Student: The target is a bacterial four helix bundle protein: MKDNIVKDKSKIFAIEVINLYKYLYDVKKEFVMSKQLLRSGTSIGANIAESECAISRKDFLLKIYISLKECAETKYWLELLYATKFINEKEFANTIKNCEELRRILSATTKTVRTNLNKKI

The starting nanobody is: QVQLQESGGGLVQPGGSLRLSCAASGFTFSTYWMSWVRQAPGEGREWVSSISILSGNTFYAKSVKGRFTIARDNVKNTLYLLMDSLKSDDTAVYYCAKEEYGSGERYTSWGQGTQVTVSS

All structures and effects on binding here are computed, not measured.

In the binder's CDR2, I53 rests against target I12 and E16, and L54 against target I12 and N98. Does I53G+L54K leave affinity intact?

Tutor: No, predicted affinity drops sharply, and no reliable pose emerges. Losing two hydrophobic side chains beside target I12 may be responsible, but their effects cannot be separated.

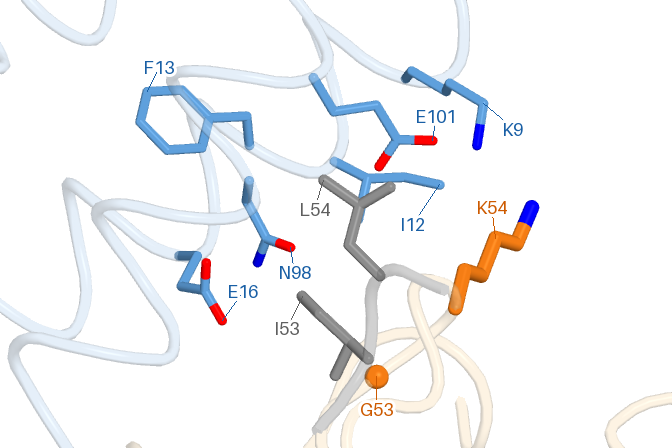
I53G+L54K overlaid on the earlier pose near target I12, E16 and N98, with old side chains gray, new ones orange and target residues blue. These views use one predicted model apiece and draw its polar contacts as dashes; the text follows the consensus of the predictions, so the two can differ.

Student: W33 in CDR1 lies against target K90 and N94. Does W33Y improve complementarity?

Tutor: No, modelled binding becomes much worse, and the binder's placement is uncertain. In this starting sequence, the smaller ring may not replace tryptophan's broad surface.

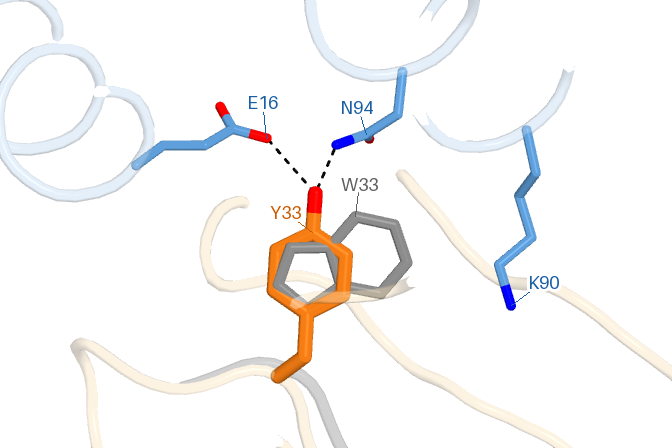
W33Y with target E16, K90 and N94.

Student: In CDR2, S52 hydrogen-bonds to target N94, and N57 to target N94, K97 and N98. Would S52Y+N57Q help or hurt?

Tutor: It is predicted to hurt. There is no dependable pose to inspect, but larger side chains could disrupt these close polar contacts.

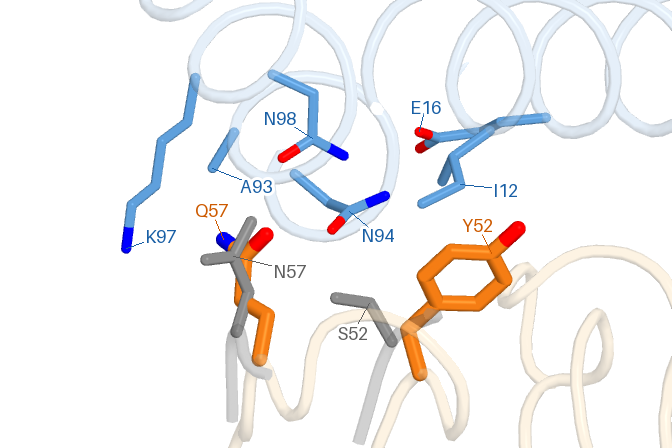
S52Y+N57Q with target N94, K97 and N98.

Student: W33N removes the ring touching target K90 and N94. Does this mutant bind better than the incumbent, still the starting design?

Tutor: No, predicted binding declines steeply, with no convincing pose. Asparagine is probably too small and polar to replace that packing.

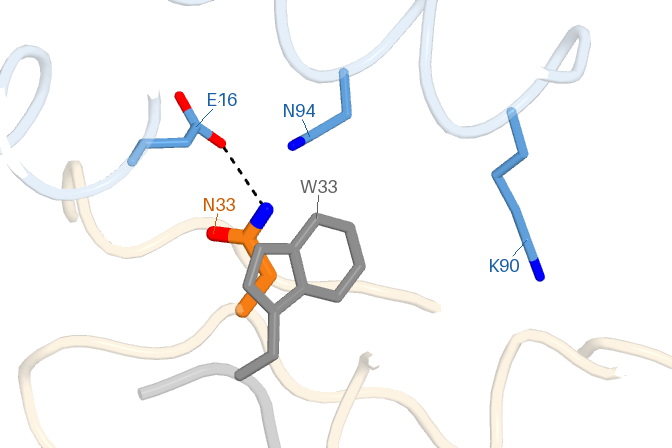
W33N with target E16, K90 and N94.

Student: Binder L54 touches target I12 and N98, while S103 in CDR3 touches target Y23. Does affinity survive L54S+S103D?

Tutor: No, computed affinity falls a long way, and the pose is unresolved. Lost hydrophobic contact, the added negative charge or both could be responsible.

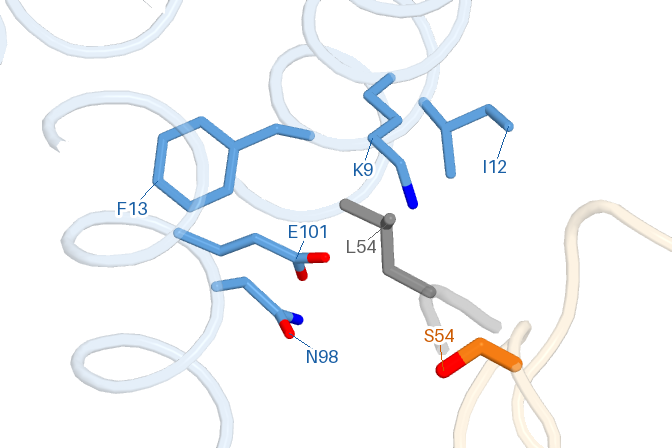
L54S overlaid on the earlier pose near target I12 and N98.

Student: Does N57Q alone improve the fit where the binder's asparagine bonds to target N94, K97 and N98?

Tutor: No, predicted binding worsens. Glutamine still bonds to target N94 and N98 and touches K97, but the K97 hydrogen bond disappears, as does one from binder G102 to target K90. The extra methylene may shift the binder.

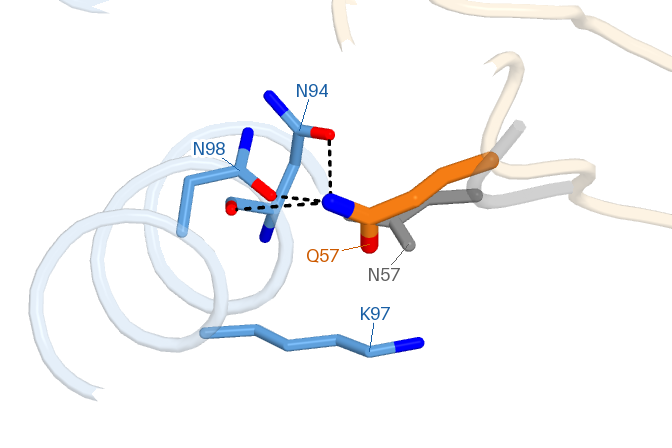
N57Q with target N94, K97 and N98.

Student: F29 in CDR1 makes no consistent target contact. Would F29G help or hurt?

Tutor: It helps in the prediction and becomes the incumbent. Glycine makes no consistent contact either, but CDR2 rearranges: binder L54 reaches target I15, and binder S55 and N57 gain hydrogen bonds to target N94. Binder S52 loses its bond there, and I53 leaves target I12. Removing the ring may let the loops settle differently.

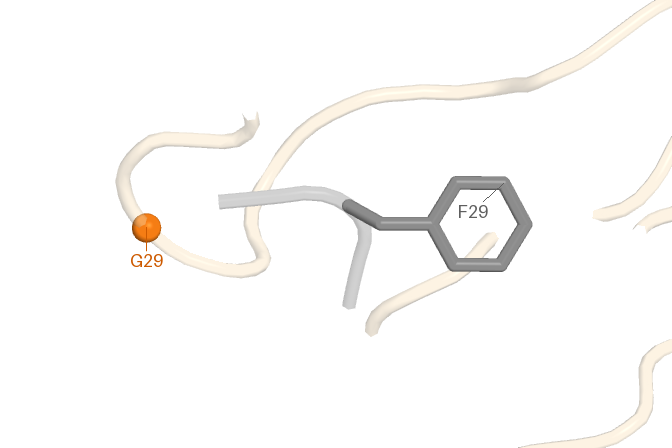
F29G with the old binder overlaid on the new pose and no target residue close enough to draw.

Student: In this background, binder Y32 has no lasting contact, and W33 meets target K90 and N94. Does Y32A+W33Y bind better than the incumbent?

Tutor: Yes, predicted binding improves, and both mutations are kept. Y33 retains that packing and adds a hydrogen bond to target E91. The binder's G29 backbone now bonds to target N19, and its S55 to target E16 and N98. Since W33Y fared badly earlier, tyrosine apparently depends on the changes at binder position 29, 32 or both.

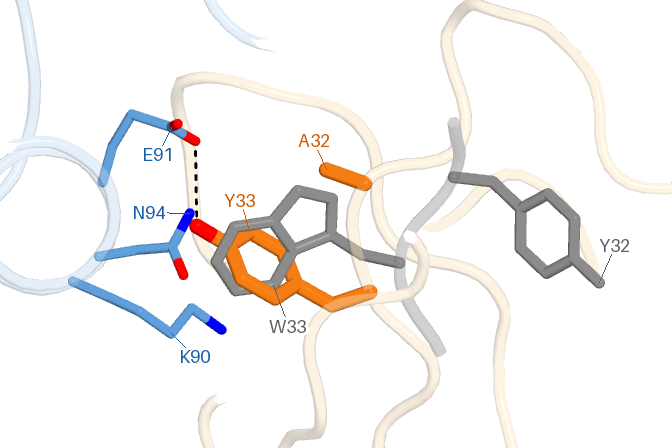
Y32A+W33Y with target K90, E91 and N94.

Student: Binder L54 now sits against target I15 and E16. Does L54V preserve affinity?

Tutor: No, expected affinity drops. Valine touches both residues, but binder G29 loses its bond to target N19, and binder Y33 loses target E91 and N94. The shorter side chain may pull the binder out of alignment.

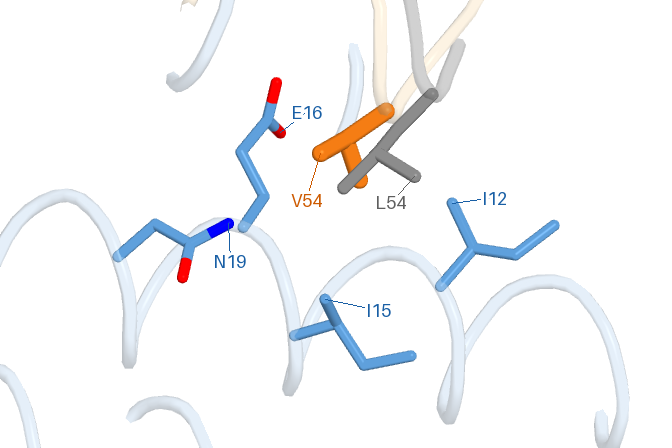
L54V with target I15, E16 and N19.

Student: F59 in CDR2 covers target K90, A93 and N94. Does F59Y improve complementarity?

Tutor: No, modelled binding is far worse. Tyrosine gains a hydrogen bond to target N94 but leaves A93, while binder Y33 loses target E91 and N94. Accommodating the hydroxyl seems to disturb the neighbouring ring.

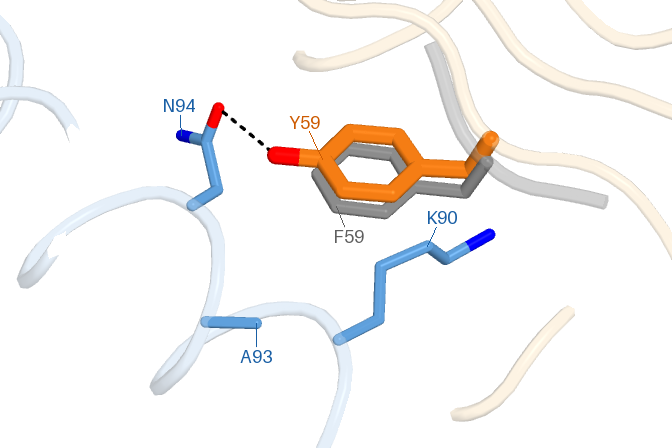
F59Y with target K90, A93 and N94.

Student: Binder Y33 touches target K90 and N94 and bonds to E91. Would Y33L help or hurt?

Tutor: It is predicted to hurt badly. Leucine keeps only the contact with target K90, which binder F59 loses. Binder W47 and Y107 reach that lysine, but apparently cannot compensate for the missing ring and hydroxyl.

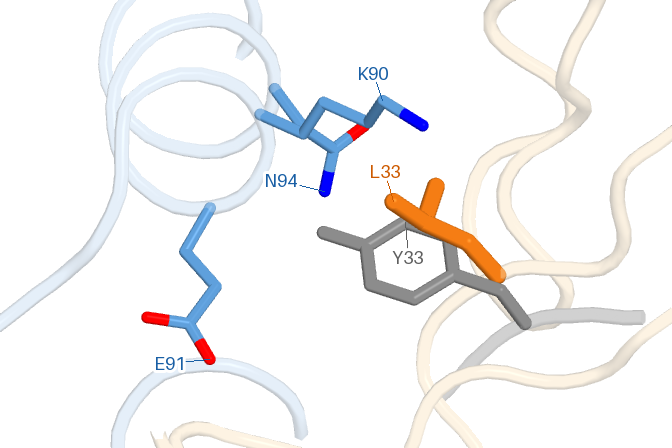
Y33L with target K90, E91 and N94.

Student: Binder S52 now only grazes target E16 and N94. Does S52V improve on the incumbent?

Tutor: No, computed binding declines greatly. Valine presses against target N94, while binder Y33 loses target E91 and N94, and binder S55 loses its bond to target N98. Extra bulk probably crowds these neighbours.

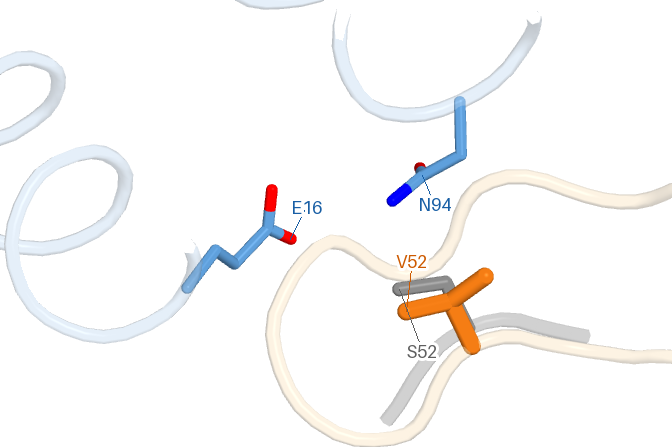
S52V with target E16 and N94.

Student: Binder L54 contacts target I15 and E16, and binder S103 brushes target Y23 and N88. Does L54K+S103Y leave affinity intact?

Tutor: No, predicted affinity plunges, and no trustworthy pose remains. Charge at a packing position, a bulky ring in CDR3 or both may be to blame.

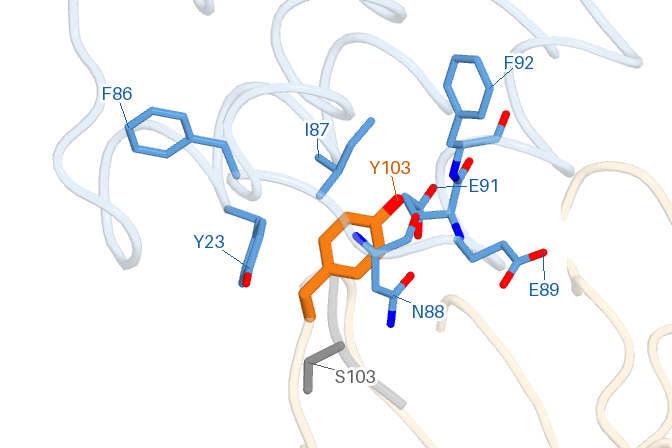
S103Y overlaid on the earlier pose near target Y23, N88 and E91.

Student: The binder's G29 backbone bonds to target N19, while its S103 skims target Y23 and N88. Does G29K+S103R improve the fit?

Tutor: No, modelled binding worsens greatly. The lysine scarcely reaches target N19, and the arginine only grazes target Y23. Binder G102 loses its bond to target E91, and binder R106 approaches target K90. Lost backbone bonds and charge repulsion are plausible causes.

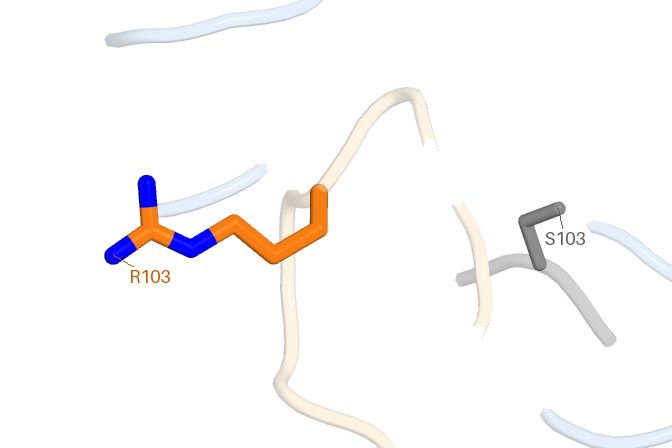
S103R with the old binder overlaid on the new pose and no target residue close enough to draw.

Student: Would S103G, removing that serine's light touch on target Y23 and N88, help or hurt?

Tutor: It helps greatly in the prediction and is carried forward. Glycine only brushes target N88, K90 and E91, but binder Y101 gains packing against target L20 and Y23. Although binder S55 loses its bond to target E16, glycine's backbone freedom probably lets CDR3 seat its tyrosine better.

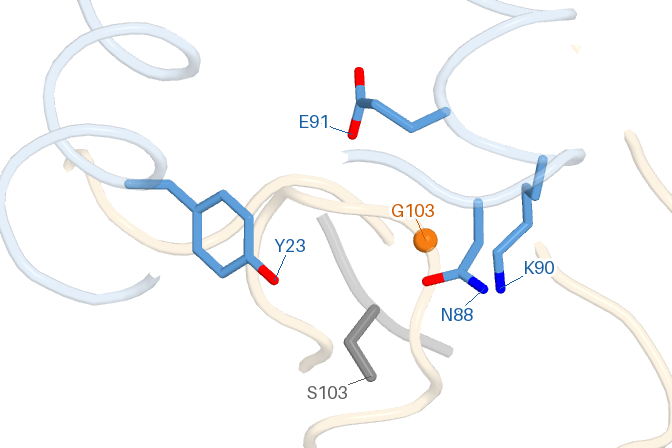
S103G with target Y23, N88, K90 and E91.

Student: Binder N57 bonds to target N94 and N98 and touches K97, while binder F59 lies against target K90 and N94. Does N57Y+F59S bind better than the incumbent?

Tutor: No, predicted binding declines. The tyrosine covers target A93, N94 and K97 without those hydrogen bonds, and the serine hardly reaches target K90. The new packing apparently cannot repay the combined losses.

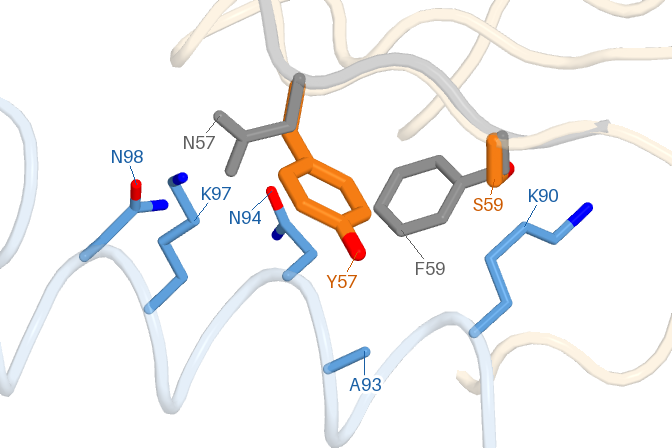
N57Y+F59S with target K90, A93, N94, K97 and N98.

Student: Which design comes out best overall?

Tutor: F29G+Y32A+W33Y+S103G, which has a confidently modelled interface and is predicted to bind far better than the start: QVQLQESGGGLVQPGGSLRLSCAASGFTGSTAYMSWVRQAPGEGREWVSSISILSGNTFYAKSVKGRFTIARDNVKNTLYLLMDSLKSDDTAVYYCAKEEYGGGERYTSWGQGTQVTVSS

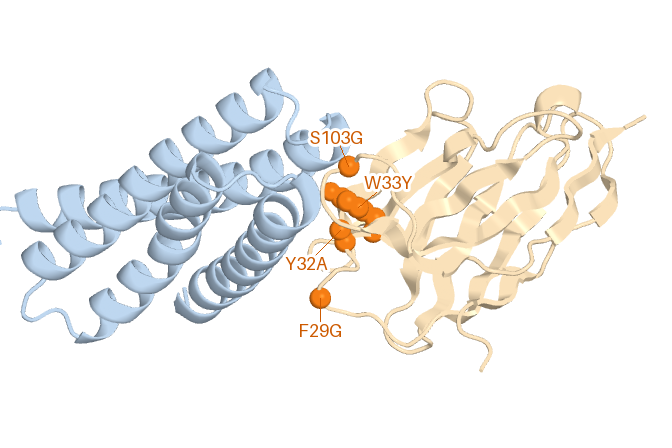
The whole final complex, with the target pale blue, the binder pale orange and side chains that differ from the start as orange spheres.

Student: What does this target want from a binder?

Tutor: The predictions favor aromatic rings against target K90 and N94: binder F59, and binder Y33, whose hydroxyl can reach target E91. That tyrosine is favored alongside small residues at binder positions 29 and 32. Target K90 also takes a salt bridge from binder E99 and a hydrogen bond from binder S50, while the binder's short, polar S55 and N57 bond to target N94 and N98.

On the other contacted helix, they favor binder L54 against target I15 and E16, and binder Y101 against target N19, L20 and Y23. Glycine suits binder positions 29 and 103, probably by letting the loops settle.

They argue against added bulk or charge at binder position 103, larger residues at 52 or 57, replacing leucine at 54, losing the ring at 33 and adding a hydroxyl at 59.